Editing a nanobody against a DOMON domain-containing protein

The surface our binder covers is made of short strands, their neighbouring loops and a bit of helix near the end of the chain. It belongs to a DOMON domain-containing protein from the Mucorineae fungi, and our sequence may be just one domain of it.

Here is the target: MKYLFLLPFLMFVSAFCVYNDSEEVSFYIHQQPSNRGANVFKAFKRESLKPGQNACCPYTTYDCAEHTSQEEIITLRLKTQHPSGHYDFFFEVSFPAGGWIQFTGKEDSIRAYAYDAHGQSVDYAFTESSNTLIE

And here is the starting nanobody: QVQLQESGGGLEQPGGSLRLSCATSGVDMDKTPFGWYRQAPGKQRELVATFKNPRNIKYADFVEGRFTISRDNAKNTVYLQMNGLRPEDTAVYYCHASFYNEREKSLEFYWGQGTQVTVSS

Predicted starting complex, target first:
Amino acid sequence: MKYLFLLPFLMFVSAFCVYNDSEEVSFYIHQQPSNRGANVFKAFKRESLKPGQNACCPYTTYDCAEHTSQEEIITLRLKTQHPSGHYDFFFEVSFPAGGWIQFTGKEDSIRAYAYDAHGQSVDYAFTESSNTLIE
Amino acid sequence: QVQLQESGGGLEQPGGSLRLSCATSGVDMDKTPFGWYRQAPGKQRELVATFKNPRNIKYADFVEGRFTISRDNAKNTVYLQMNGLRPEDTAVYYCHASFYNEREKSLEFYWGQGTQVTVSS
């Protein structure tokens, strides 16, 4: 395919993304901080990613991926925000910086799917955090 | 496909005991962290106990040694043994599971419907 004029467009696709396709649950999202200089200040963060919303961070920038590589593993810390509004449920997910994670389902049965830059499903280390670890 | 069903709640006197059960289906018990949460009227749902595996069991501070979480893999059931009950333990108690489904390549979170525990004052 001959789309040299699509190079700027490909940079917009060159990102890690979070898609909240759940019906009811919002997510607090905070990329795990790096102690490597300036990207600590610009770590990817969303206070509340609501149902139907998405958010992306271009891995081509130092602010989103320390080594600007689509294969670099990034880690997000997330907190579920339920419509009933009652508790913090923290977990972490790690996936390639060129990939994405999609949340689906209802409040009592959330599923998360992660993909690499090539759209292939990837295995991740998912870690549940105690909800007593409120920021 | 995945289901969590709590039972064993009821009315008790202070100092009494109850054993809550969380019957599970569609989960691999050995690979699934479980938790018990509770929610009193007008309060936020709060963690009571977690069972990640036999060597990683945790309790909220307010439990003060009174509750014990356990797992029976043969019965696909997680328990919360509650001793020394107090009026402030009155709440709906929820079973929770979160796990990675290797076949579906997904992280999954499930809640039961809850069971009411009432401790008379």
């Amino acid at each position: 395919m001959k789309y040299l004029f699509l190079l700027p467009f490909l940079m917009f696709v060159s990102a890690f993304c979070v898609y909240n396709d759940s019906e009811e649950v919002s997510f607090y999202i905070h990329q795990q901080p790096s102690n490597r200089g300036a990207n600590v200040f610009k770590a990817f963060k969303r206070e509340s990613l609501k149902p139907g919303q998405n958010a992306c961070c271009p891995y081509t920038t130092y602010d989103c991926a320390e080594h600007t590589s689509q294969e670099e593993i990034i880690t997000l810390r997330l907190k579920t925000q339920h419509p009933s509004g009652h508790y913090d449920f923290f977990f972490e997910v790690s996936f390639p910086a060129g990939g994405w994670i999609q949340f689906t389902g209802k409040e009592d049965s959330i599923r998360a799917y992660a993909y690499d830059a090539h759209g292939q499903s990837v295995d991740y280390a998912f870690t549940e955090s105690s909800n007593t670890l409120i920021e | 496909q995945v289901q969590l069903q709590e039972s064993g709640g009821g009315l008790e006197q202070p100092g009494g005991s109850l054993r809550l059960s969380c019957a599970t289906s569609g989960v691999d018990m050995d690979k699934t962290p479980f938790g018990w949460y509770r929610q009193a009227p007008g309060k936020q749902r709060e963690l009571v106990a977690t069972f990640k595996n036999p060597r990683n069991i945790k309790y909220a501070d307010f439990v003060e040694g009174r509750f014990t979480i356990s797992r029976d893999n043969a019965k696909n059931t997680v328990y919360l043994q509650m001793n020394g009950l107090r009026p402030e333990d009155t709440a709906v108690y929820y079973c929770h599971a979160s796990f990675y489904n290797e076949r579906e390549k997904s992280l999954e979170f499930y809640w039961g419907q809850g069971t009411q525990v009432t401790v008379s004052s």

Numbering runs sequentially along each chain, with no antibody scheme. Every structure and binding outcome you will meet comes from computation rather than experiment.

At the outset, the binder's CDR3 lies along a target strand, hydrogen bonding backbone to backbone with I110 and A112. The binder's framework meets the target's H86, Y87 and D108. Each round edits the binder and compares it with the current lead, initially this starting design.

We begin with L107I. This CDR3 leucine packs against the target's F91 and F126, and its backbone bonds to A112. Modeling suggests that the binder loses affinity. No reliable pose emerges, so we can only guess that branching next to the backbone fits poorly here.

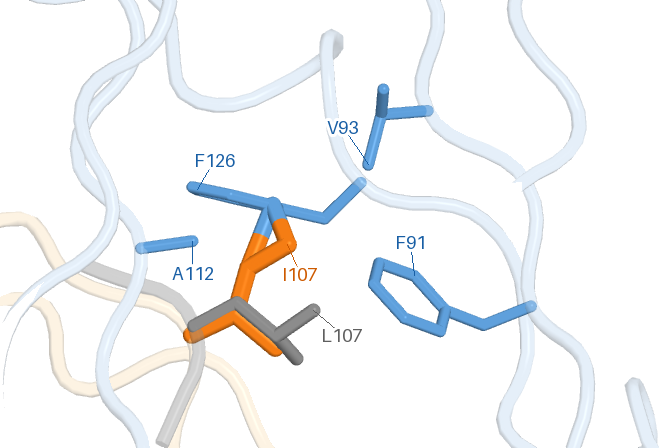
L107I near target F91, A112 and F126, with the old side chain gray, the new one orange and target residues blue. Dashes in these pictures mark polar contacts in a single prediction; a bond that most other predictions lack is treated as absent in the text.

Next is S98A, at a CDR3 serine with no consistent target contact. For this edit, predicted binding is lower. The model cannot place the binder with confidence, and the contacts don't explain the loss.

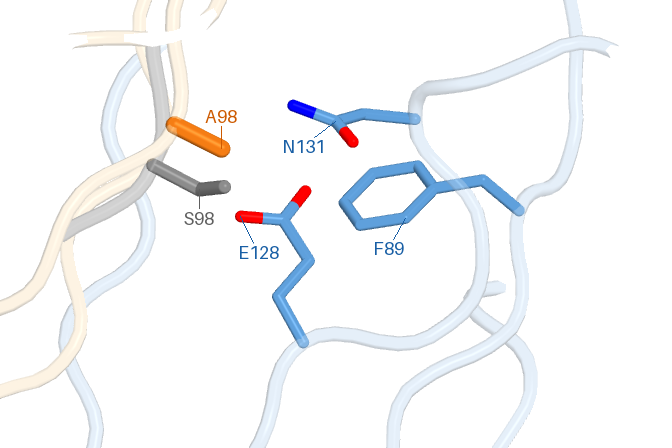
S98A with target F89, E128 and N131.

Now take F109R. The binder's phenylalanine rests on target F89, F91 and I110, and makes the backbone bond to I110. Upon this edit, the complex is expected to form far less readily. There is no trustworthy pose, but a charge probably sits badly among such greasy neighbours.

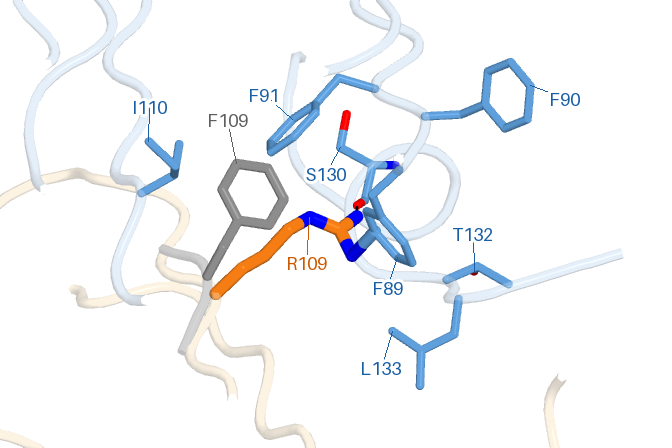
F109R with target F89, F91 and I110.

One position back, we try E108Y, where the glutamate lies against the target's R111 and forms a salt bridge with it. This version is predicted to bind much more loosely. Its placement is uncertain, though tyrosine cannot supply the negative charge, and that is the likely cost.

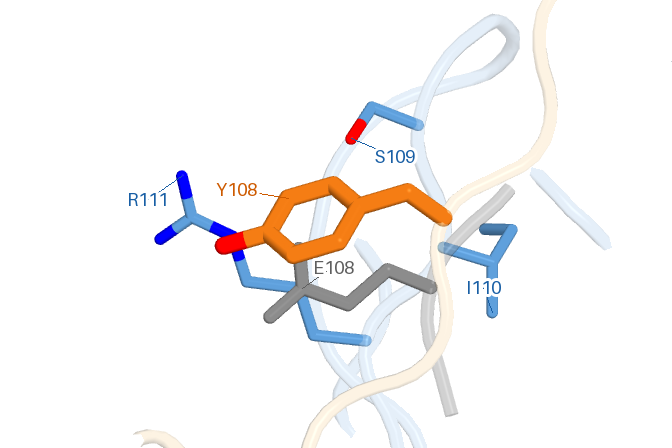
E108Y with target S109, I110 and R111.

Then comes S106D, at a CDR3 serine tucked against target Y113. Computed affinity falls far below that of the current lead, still our starting design. With no dependable pose to inspect, either the added bulk or the charge could be responsible.

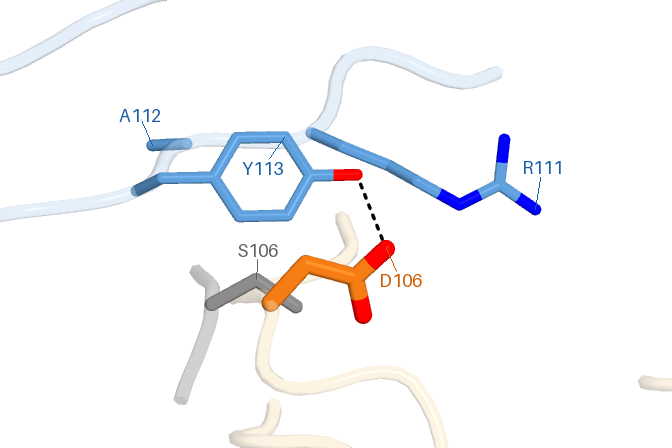
S106D with target R111, A112 and Y113.

We return to the phenylalanine on target F89, F91 and I110 with F109M. Modeling suggests that the binder gains affinity, and this becomes the current lead. Methionine keeps the same packing partners and backbone bond. Unlike arginine it is nonpolar, and its flexibility may let it settle among the target's rings better than phenylalanine does.

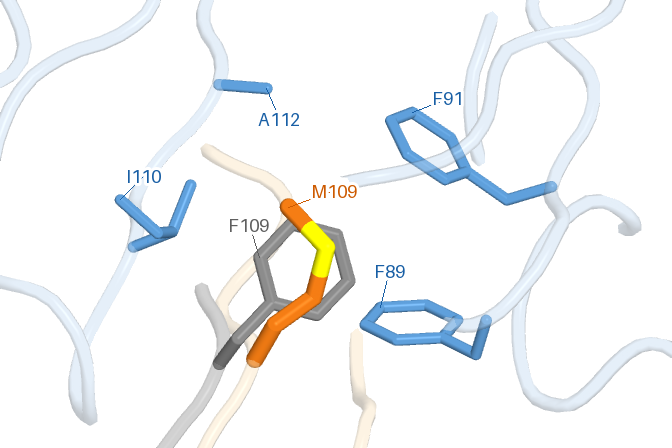
F109M with target F89, F91, I110 and A112.

With M109 carried forward, we try L107R, replacing the leucine that touches target F91 and F126. Predicted binding is about steady, so the current lead stays. Arginine keeps the A112 backbone bond and packs on F126, but leaves F91. The binder's M109 trades F89 for F126, while its Y100 loses F126. Perhaps arginine's long stem stands in for leucine while its charge reaches water.

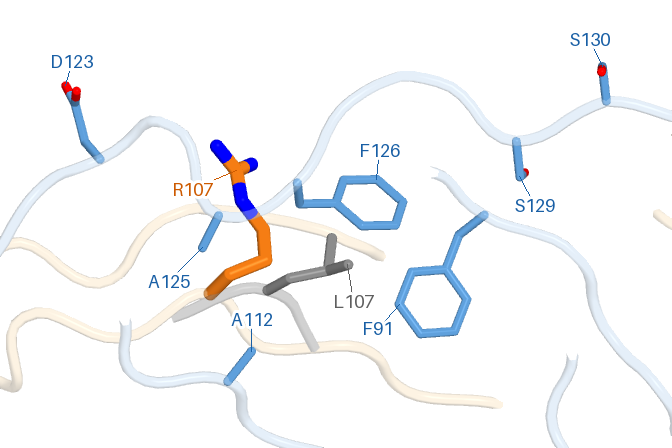
L107R with target F91, A112, D123 and F126.

The next round is F99I, at a CDR3 phenylalanine that only grazes target S130. The complex is expected to form much less readily, and no convincing pose appears. So faint a contact doesn't account for that; the ring may help shape the binder's own loop.

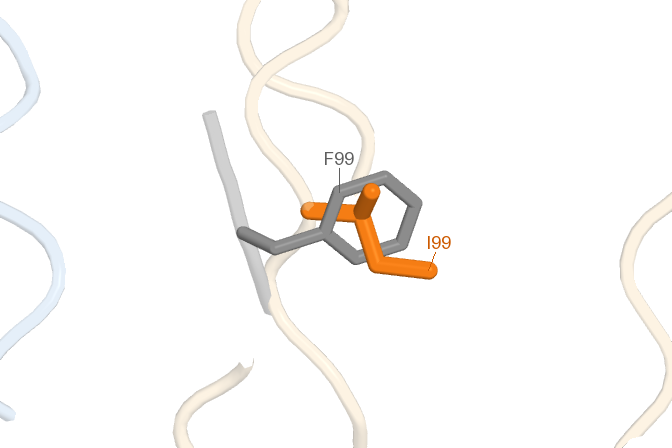
F99I, with no target residue near enough to be drawn.

With S106R we revisit the serine beside target Y113. The binder is predicted to hold on far more loosely, again without a settled pose. Both charges have now fared badly here, which points toward size as a shared problem.

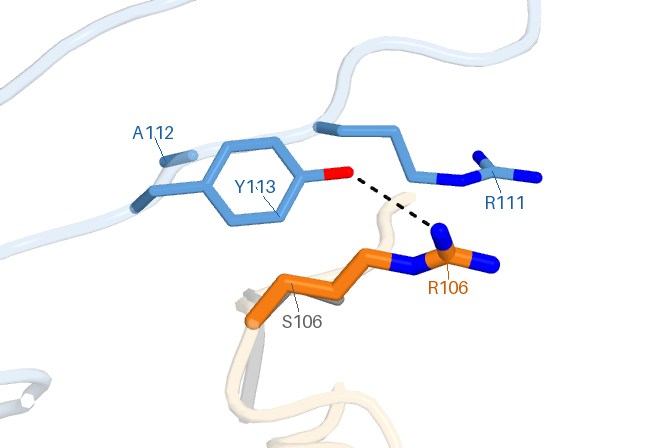
S106R with target R111, A112 and Y113.

Consider Y100I, at a CDR3 tyrosine that leans on target D123 and F126. Computed affinity is roughly retained, and we keep the current lead. Isoleucine only brushes F126, while the binder's K105 now packs against D123. The tyrosine's contacts seem dispensable, or perhaps the lysine compensates.

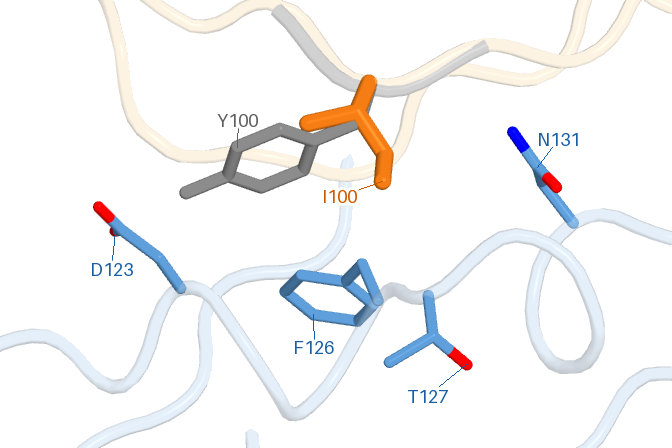
Y100I with target D123, F126, T127 and N131.

Over in CDR2 we have K52H, where the lysine makes only glancing contact with target N131. Modeling suggests a large loss of affinity. The binder has no reliable placement, and that marginal contact leaves the result unexplained.

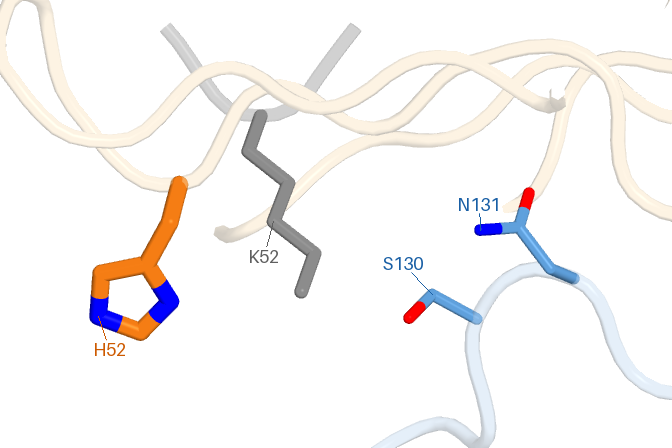
K52H with target S130 and N131.

Now L107I comes around again, this time alongside M109, with the leucine still on target F91 and F126. Predicted binding is lower. Here we do get a pose: isoleucine keeps the A112 backbone bond, packs on A112, Y124 and F126, and adds a hydrogen bond to Y124 involving backbone, but leaves F91. The binder's Y37 bonds to target E128 and its S98 meets F126, while Y100 loses F126 and W111 loses Y87. Early branching may rearrange the interface unfavorably, despite the new contacts.

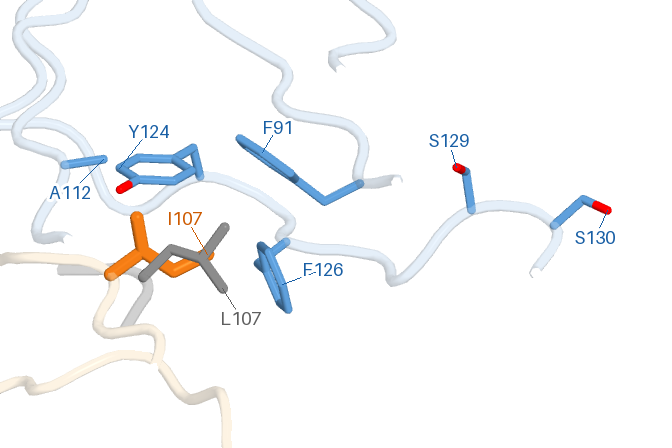
L107I with target F91, A112, Y124 and F126.

At that same leucine, against target F91 and F126, we try L107F. The complex is expected to form more readily, and the edit joins M109 in the current lead. Phenylalanine keeps the A112 backbone bond and packs on F126, though not on F91 in this model. Elsewhere, the binder's S98 bonds to target E128, E102 bonds to Y124, and Y100 moves from F126 to Y124. A broad ring plausibly covers F126 better than the other side chains do.

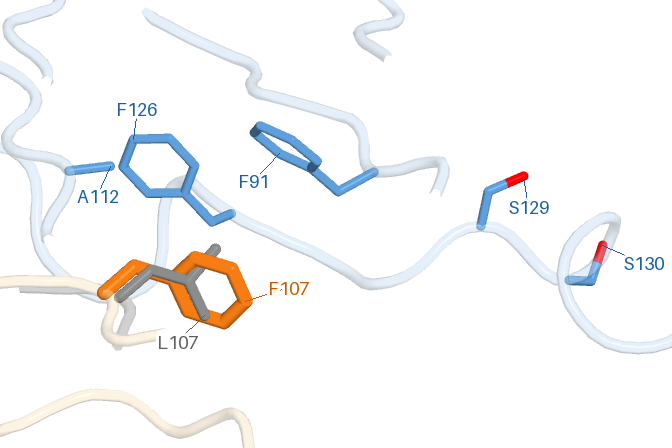
L107F with target F91, A112, F126 and S129.

Next, S106Q puts a neutral side chain in place of the serine on target Y113. This binder is predicted to bind much more loosely, and its pose is unresolved. Charge alone therefore can't explain this position. All the replacements are larger than serine, suggesting that there is little room or that the loop depends on serine for its shape.

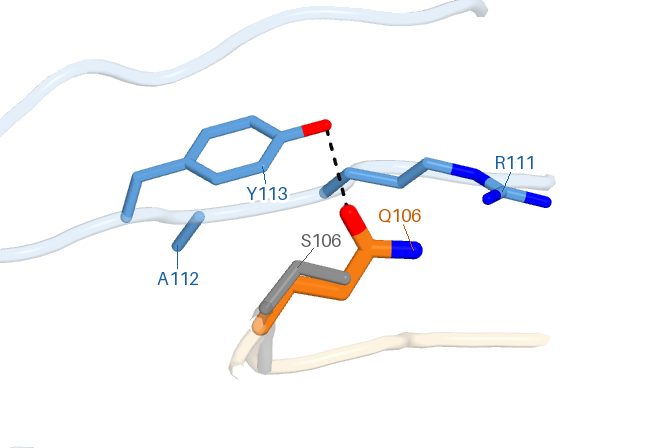
S106Q with target R111, A112 and Y113.

In CDR1 we try P33I, at a proline with no lasting target contact. Computed affinity improves, and this becomes the current lead, retaining F107 and M109. Isoleucine reaches S130 on the target's helix, while the recently gained contacts of binder S98, Y100 and E102 with E128 and Y124 disappear. The new packing may explain the gain, although removing proline could also relax the loop.

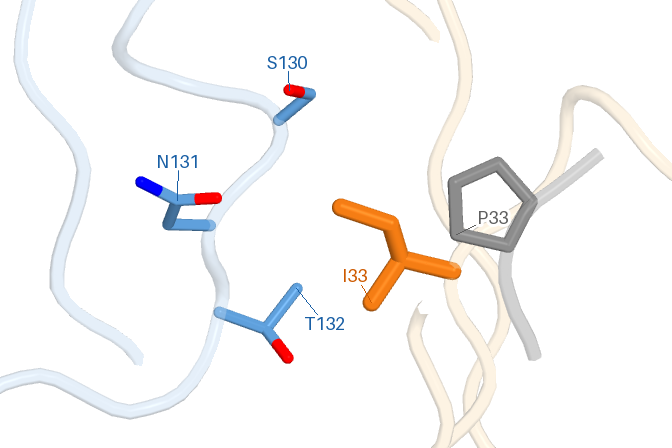
P33I with target S130, N131 and T132.

We turn to F107N. In the current lead, this ring packs on target F91, F126 and S129, with its backbone bonded to A112. Modeling suggests that the binder loses a great deal of affinity. The pose shifts: asparagine keeps the A112 bond, bonds to the backbone of Y124, and touches Y124 and F126. The binder's W111 gains F89, but R45 loses its hydrogen bond to Y87 and K105 its salt bridge to D123. A short polar side chain probably offers too little nonpolar surface, which even arginine supplies through its stem.

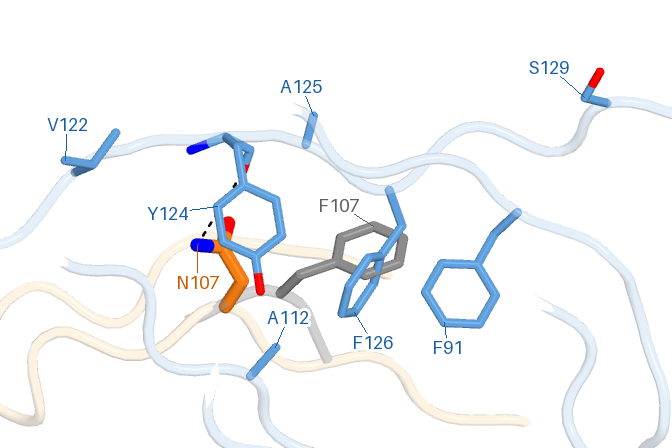
F107N with target F91, A112, Y124 and F126.

The best design overall is therefore P33I+L107F+F109M. It is predicted to bind far better than the start, with moderate confidence in the modelled interface.

Its sequence is: QVQLQESGGGLEQPGGSLRLSCATSGVDMDKTIFGWYRQAPGKQRELVATFKNPRNIKYADFVEGRFTISRDNAKNTVYLQMNGLRPEDTAVYYCHASFYNEREKSFEMYWGQGTQVTVSS

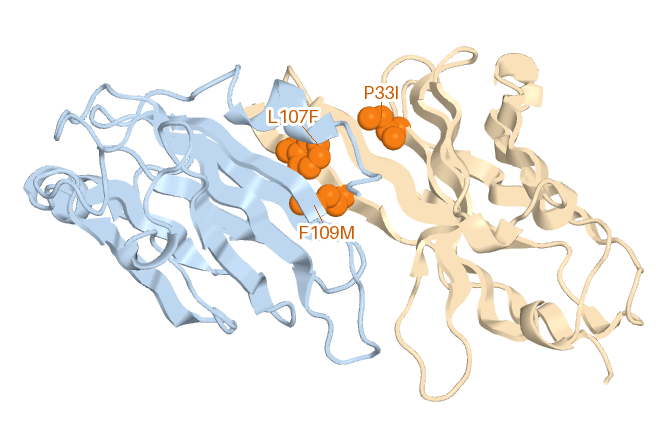
The final complex, with the target pale blue, the binder pale orange and the side chains from P33I+L107F+F109M as orange spheres.

So what does this target want? The predictions favor a CDR3 paired with the target's backbone at I110 and A112, presenting nonpolar side chains to F89, F91 and F126. At binder position 107, phenylalanine does best, leucine and arginine are about equal, and isoleucine and especially asparagine are best avoided. Position 109 favors flexible, nonpolar methionine and fares badly with arginine. Between them, keep E108 opposite the target's R111. Keep the small S106 against target Y113, and give position 33 an isoleucine to reach S130.

The binder's K105, R45 and W111 complete the modelled interface at target D123, H86, Y87 and D108, though no edit tests them directly. Binder position 100 tolerates isoleucine. Finally, the predictions favor leaving the binder's K52, S98 and F99 alone, even though they hardly touch the target.